Shaping a helical minibinder for a winged helix-turn-helix domain

A phenylalanine stands out from a helix of the target, a bacterial winged helix-turn-helix domain-containing protein. The site around it includes leucines, valines, a tryptophan, charged residues and several loops.

Target sequence: LAATRVRRGGQPVHLTATEFKLLARLVRQAGQVVTHRALLTDVWGADHAEHTHYLRLYMSQLRAKLEAEPAEPHWLLTEPGIGYRLRAGEEPG

Starting binder, 92 residues long: MSLLLRRLIASPALLVVATLVIIVEENGGSTEEAMKEFYEVATKIEEGDLESAGKLTEKYYKKYEKYIDPNSKTGKLVIKLYKRAKREIKAA

All structures and binding outcomes here are computed predictions, not measurements. Each variant carries substitutions in the binder and is compared with its parent, the best design so far.

Variant 1 changes Arg7 to Glu in helix 1. The arginine hydrogen-bonds to the backbone of target Ala64 and rests against Ala68. Does this improve binding?

Result: No, a large regression is predicted, and the parent stays. The variant cannot be placed reliably on the target. Glutamate cannot donate arginine's hydrogen bond, which may explain the loss.

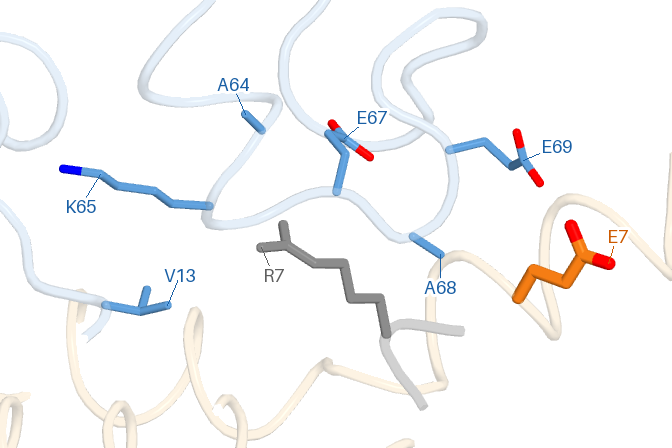
Arg7 to Glu, overlaid on the parent's pose near target Ala64 and Ala68, with the old side chain gray, the new one orange and target residues blue. These views use one predicted model apiece and draw its polar contacts as dashes; the text follows the consensus of the predictions, so the two can differ.

Variant 2 changes Glu47 to Asp in helix 2, where the glutamate makes no lasting target contact. What does this do to affinity?

Result: Nothing meaningful; predicted affinity holds steady, and the parent is kept. Asp47 only grazes target Arg7, so the position seems peripheral.

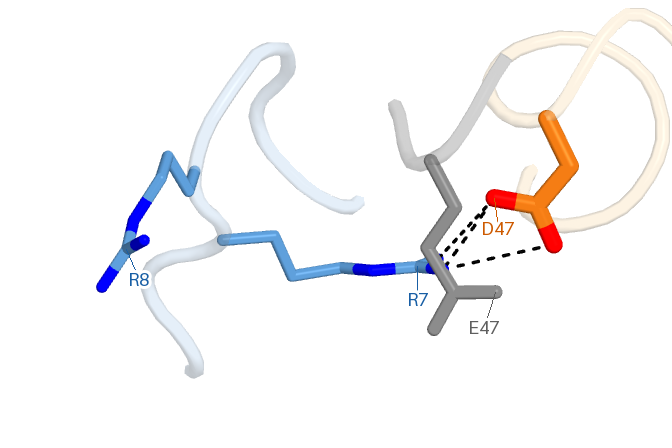
Glu47 to Asp, with target Arg7 and Arg8.

Variant 3 combines Tyr39 to Leu with Glu47 to Asp, both in helix 2. The tyrosine lies against target His14 and Leu15 and hydrogen-bonds to the latter's backbone. Which binds more strongly, variant or parent?

Result: The parent, by a wide predicted margin. No dependable complex emerges. Since Asp47 alone is neutral, losing tyrosine's ring and hydrogen bond is the likely cause.

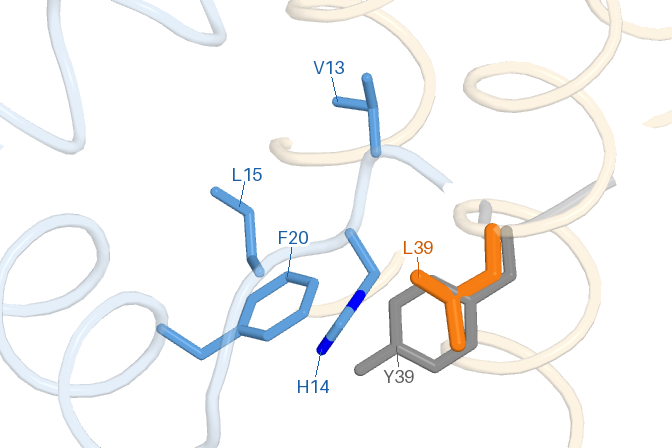
Tyr39 to Leu, overlaid on the parent's pose near target His14 and Leu15.

Variant 4 changes Lys73 to Trp in helix 4. The lysine brushes target Arg28, Ala30 and Gln32. Would this variant be preferred for engaging the target?

Result: No, the parent is predicted to bind far better. The variant's placement is uncertain, and the light original contacts explain little, though a bulky ring may fit this polar edge poorly.

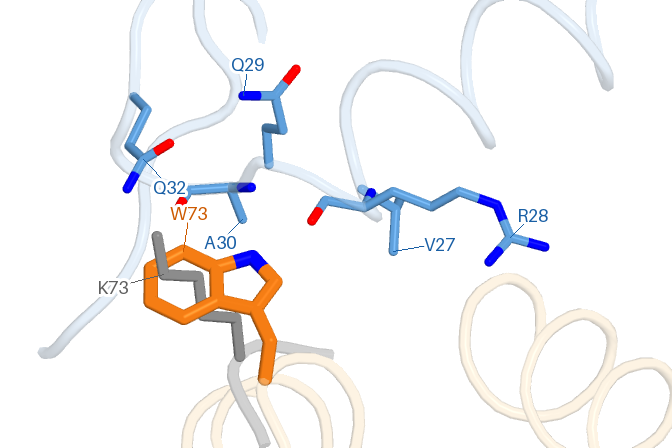
Lys73 to Trp, with target Arg28, Ala30 and Gln32.

Variant 5 pairs Glu25 to Met in helix 1 with Tyr39 to Ile. The glutamate skims target Arg28, while the tyrosine meets target His14 and Leu15. Is affinity expected to increase?

Result: No; a large decrease is expected, with no trustworthy binding arrangement. An aliphatic side chain again seems a poor substitute for Tyr39, although Met25 may contribute.

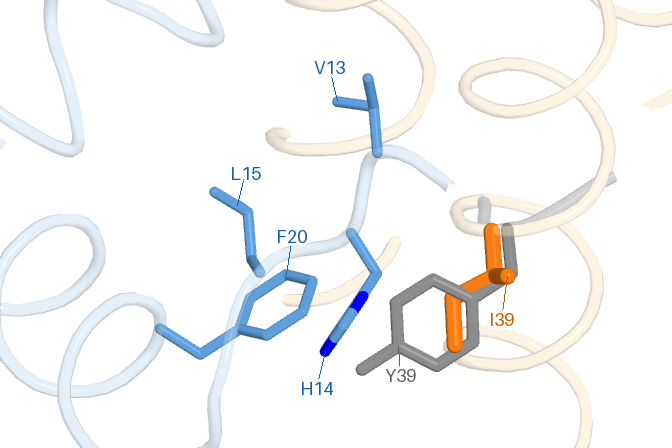
Tyr39 to Ile, overlaid on the parent's pose near target His14, Leu15 and Phe20.

Variant 6 changes Leu14 to Ile and Ala18 to Glu in helix 1. The leucine contacts target Leu66; the alanine just reaches target Phe20, Leu23 and Leu66. Is this an improvement?

Result: No, modelled binding regresses sharply, and the new contacts are unclear. A charge among hydrophobic residues is plausibly costly, but isoleucine's different branching could also matter.

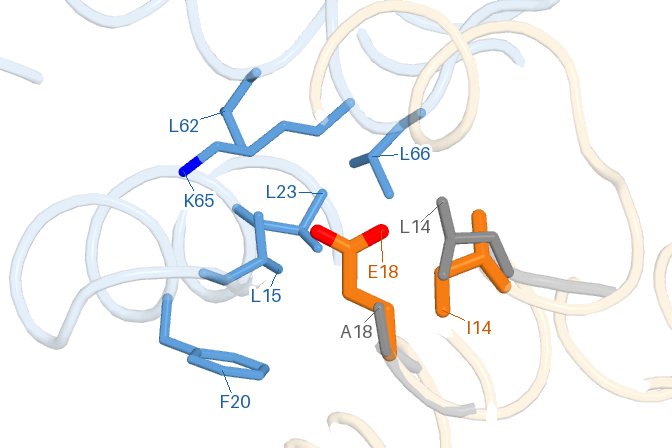
Leu14 to Ile and Ala18 to Glu, overlaid on the parent's pose near target Phe20, Leu23 and Leu66.

Variant 7 changes only Leu14 to Ala, at the contact with target Leu66. What happens to affinity?

Result: Predicted affinity falls steeply, and the binder finds no clear placement. Alanine is probably too short to maintain the hydrophobic packing.

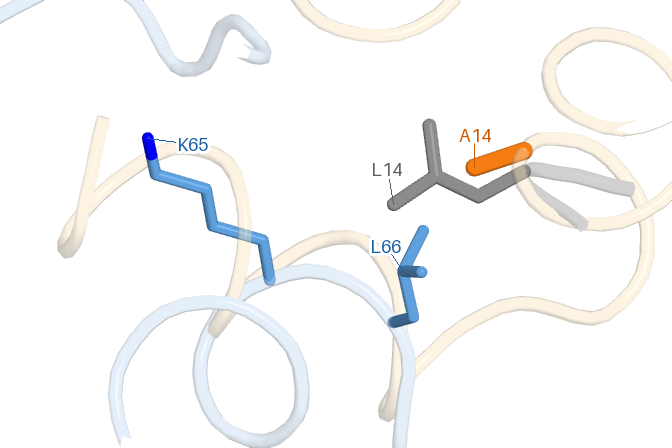
Leu14 to Ala, with target Lys65 and Leu66.

Variant 8 changes Glu26 to Lys in helix 1. The glutamate lies against target Arg28 in a salt bridge. Which design binds more strongly?

Result: The parent is predicted to be stronger. The variant's geometry is uncertain, but lysine presumably turns attraction to the arginine into repulsion.

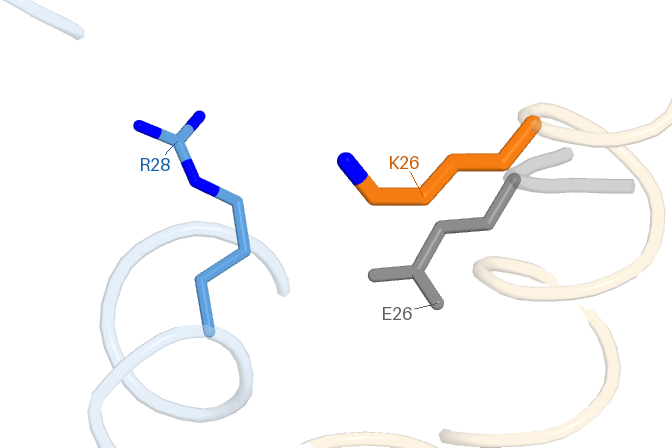
Glu26 to Lys, with target Arg28.

Variant 9 changes Leu4 to Phe, early in helix 1. The leucine lightly contacts target Ala68 and Glu69. Would this variant be preferred?

Result: Yes, it is predicted to bind better and becomes the parent. Phe4 settles against both loop residues, suggesting that its broad ring covers surface that leucine scarcely reaches.

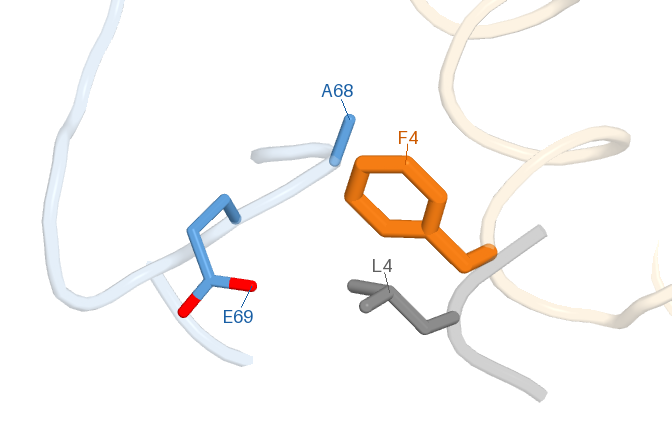
Leu4 to Phe, with target Ala68 and Glu69.

Variant 10 combines Glu26 to Arg with Leu77 to Glu. The glutamate pairs with target Arg28, and the leucine, in helix 4, contacts target Val27 and Ala88. Should affinity increase?

Result: No; a large decrease is expected. Without a reliable complex, two explanations remain: repulsion from target Arg28, and a charge introduced at a nonpolar contact.

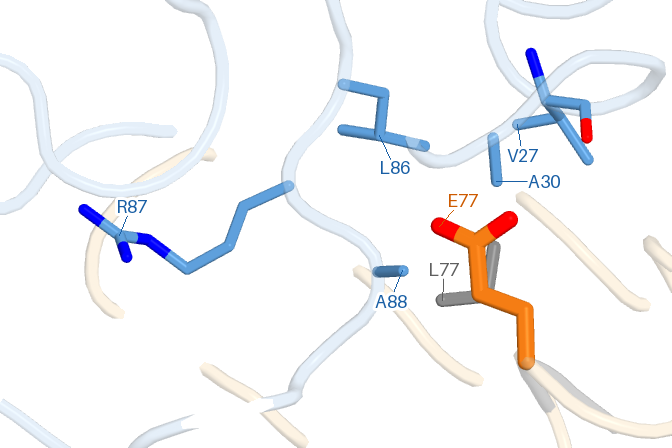
Leu77 to Glu, overlaid on the parent's pose near target Val27 and Ala88.

Variant 11 changes Leu15 to Val in helix 1 and Thr74 to Gln in helix 4. The leucine meets target Leu66 and Trp75, and the threonine meets target Val27. Does binding improve?

Result: No, the prediction is a large regression with no settled orientation. Valine may leave a hydrophobic gap, or the longer, polar glutamine may fit badly; their effects are not separated.

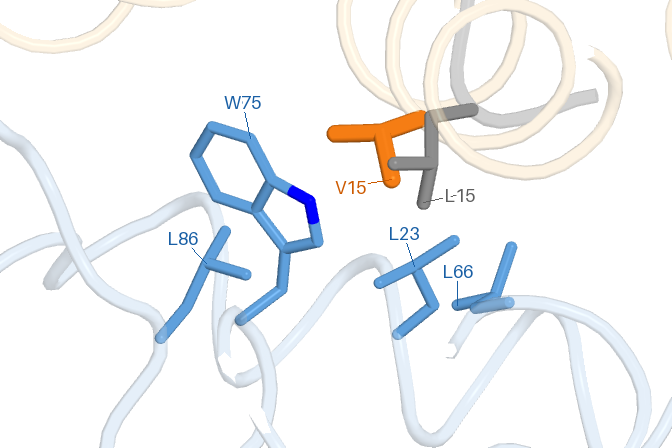
Leu15 to Val, with target Leu23, Leu66 and Trp75.

Variant 12 changes Val21 to Ala in helix 1 and Glu46 to Phe in helix 2. The valine rests on target Phe20; the glutamate grazes target Gly10, Gln11 and Val13. What does this pair do to affinity?

Result: It lowers predicted affinity. Ala21 still meets target Phe20 and Phe46 contacts target Val13, but binder Glu26 loses its salt bridge. That loss, or thinner coverage of the target's ring, could be responsible.

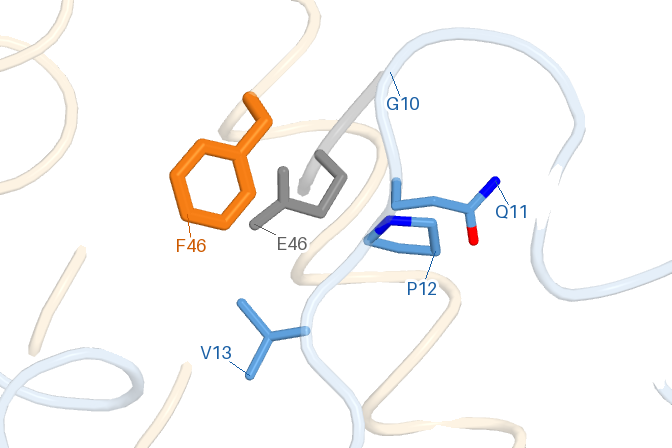
Glu46 to Phe, with target Gln11, Pro12 and Val13.

Variant 13 combines Arg7 to Met with Thr43 to Tyr. In this parent, the arginine hydrogen-bonds to the target backbone at Ala64 and Lys65, while the threonine, in helix 2, brushes target Pro12. Which ranks higher for binding?

Result: The parent is computed to be far stronger, and the variant's position is unresolved. Methionine cannot supply those hydrogen bonds, though tyrosine's bulk may also interfere.

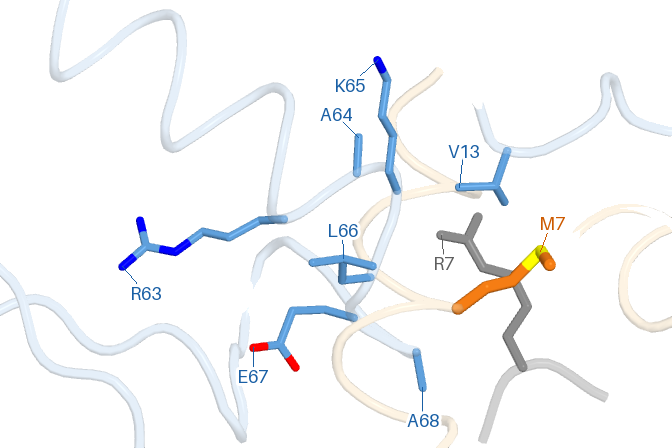
Arg7 to Met, overlaid on the parent's pose near target Ala64, Lys65 and Ala68.

Variant 14 changes Ser11 to Thr and Glu26 to Asp, both in helix 1. The serine skims target Leu66 and Trp75; the glutamate pairs with target Arg28. Would this be preferred over the parent?

Result: Yes, it is predicted to bind far better, and both substitutions carry forward. Thr11 presses against target Leu66 and hydrogen-bonds to its backbone, while Asp26 keeps the salt bridge. Binder Ala18, Thr19 and Ile22 gain contacts with target Phe20, Val27 and Arg28, respectively, as some packing elsewhere is lost. Threonine's extra methyl and the shorter acid may seat the helix more closely, but neither is tested alone.

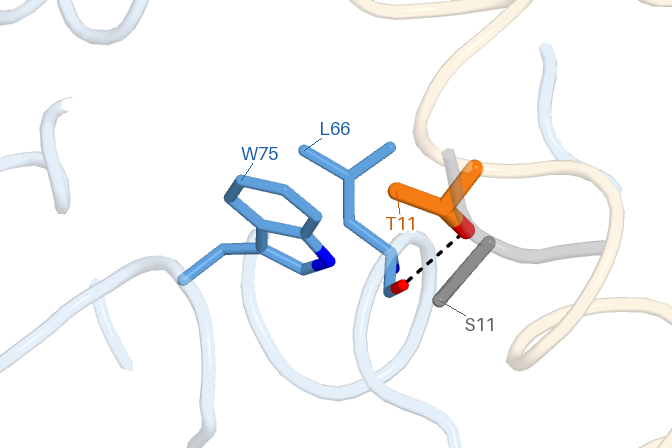
Ser11 to Thr, with target Leu66 and Trp75.

Variant 15 changes Ile22 to Leu in helix 1 and Glu46 to Asp. The isoleucine contacts target Ala24, Val27 and Arg28, and the glutamate now rests on target Pro12. Is affinity expected to rise?

Result: Yes, an increase is expected, and this becomes the parent. Leu22 keeps the same partners. Asp46 contacts target Pro12 and Val13 and hydrogen-bonds to the valine's backbone. That bond may explain the gain, although leucine could also fit better.

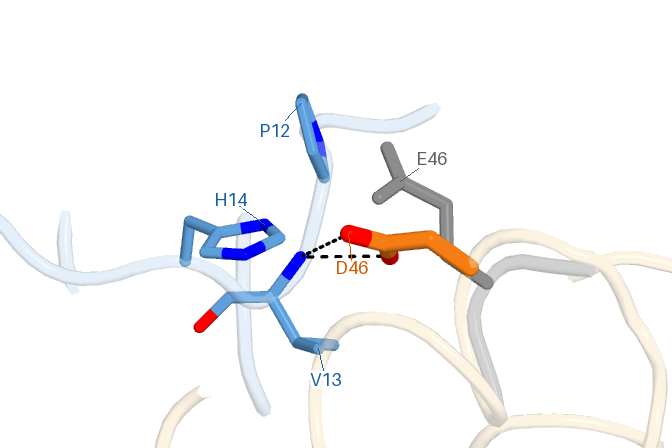
Glu46 to Asp, with target Pro12, Val13 and His14.

Variant 16 pairs Arg7 to Glu with Asp46 to Tyr. Both original residues hydrogen-bond to the target backbone, the arginine at Ala64 and Lys65 and the aspartate at Val13. Does this improve binding?

Result: No, a large regression is predicted. The binder shifts, with Glu7 near the like-charged target Glu67 and Tyr46 bonding instead to the target backbone at Lys65 and Leu66. Binder Phe4 and Thr11 lose packing. The new bonds apparently cannot offset the disruption.

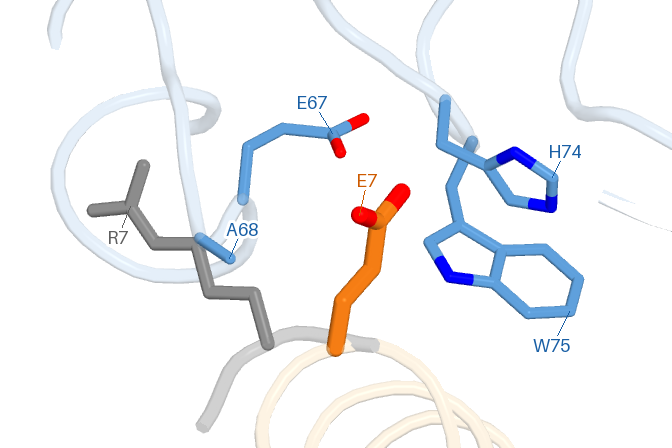
Arg7 to Glu near target Glu67, Ala68 and His74, with the parent overlaid on the variant's pose.

Variant 17 changes Arg7 to Glu alone in the current parent, where the backbone-bonded arginine also lies against target Lys65, Glu67 and Ala68. What does this do to affinity?

Result: It lowers predicted affinity. Glu7 hydrogen-bonds to target His74 but gives up the backbone bonds and sits near target Glu67, while binder Phe4 and Tyr39 lose some packing. Lost bonds and repulsion are likely causes. The milder decline suggests that Tyr46 adds to the damage in variant 16.

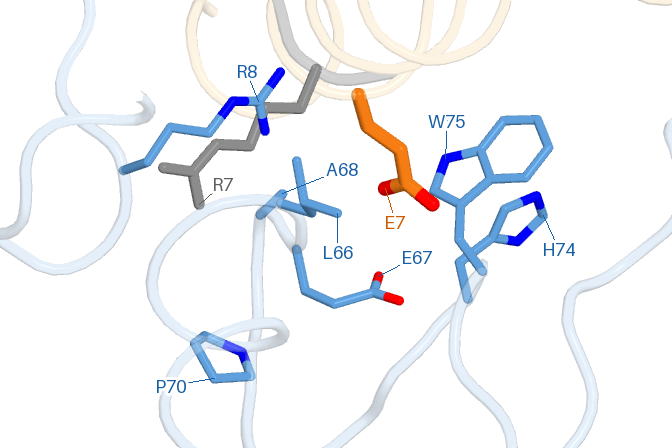
Arg7 to Glu, with target Glu67, Ala68 and His74.

The best design overall is variant 15, predicted to bind far better than the start through a confidently modelled interface. It carries Leu4 to Phe, Ser11 to Thr, Ile22 to Leu, Glu26 to Asp and Glu46 to Asp.

Final sequence: MSLFLRRLIATPALLVVATLVLIVEDNGGSTEEAMKEFYEVATKIDEGDLESAGKLTEKYYKKYEKYIDPNSKTGKLVIKLYKRAKREIKAA

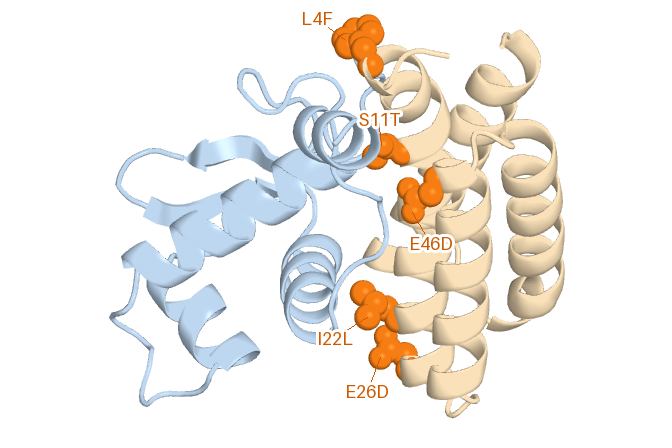
The final complex, with the target pale blue, the binder pale orange and side chains that differ from the start as orange spheres.

The predictions favor a hydrophobic face on binder helix 1, where Leu14, Leu15, Ala18, Val21 and Leu22 cover the target's Phe20, Leu23, Val27, Leu66 and Trp75. An aromatic ring at binder position 4 extends this face, and Leu77 and Leu81 flank it from helix 4.

Around that face, they favor side chains that hydrogen-bond to the target backbone: arginine at 7 and tyrosine at 39, plus threonine at 11 and aspartate at 46, each supported only as part of a pair. They also favor an acid at 26, facing target Arg28. They disfavor reversing the charge at 7 or 26, shrinking Leu14, making position 39 aliphatic and placing tryptophan at 73. Less certainly, they disfavor smaller side chains at 15 or 21, charges at 18 or 77, and aromatic rings at 46.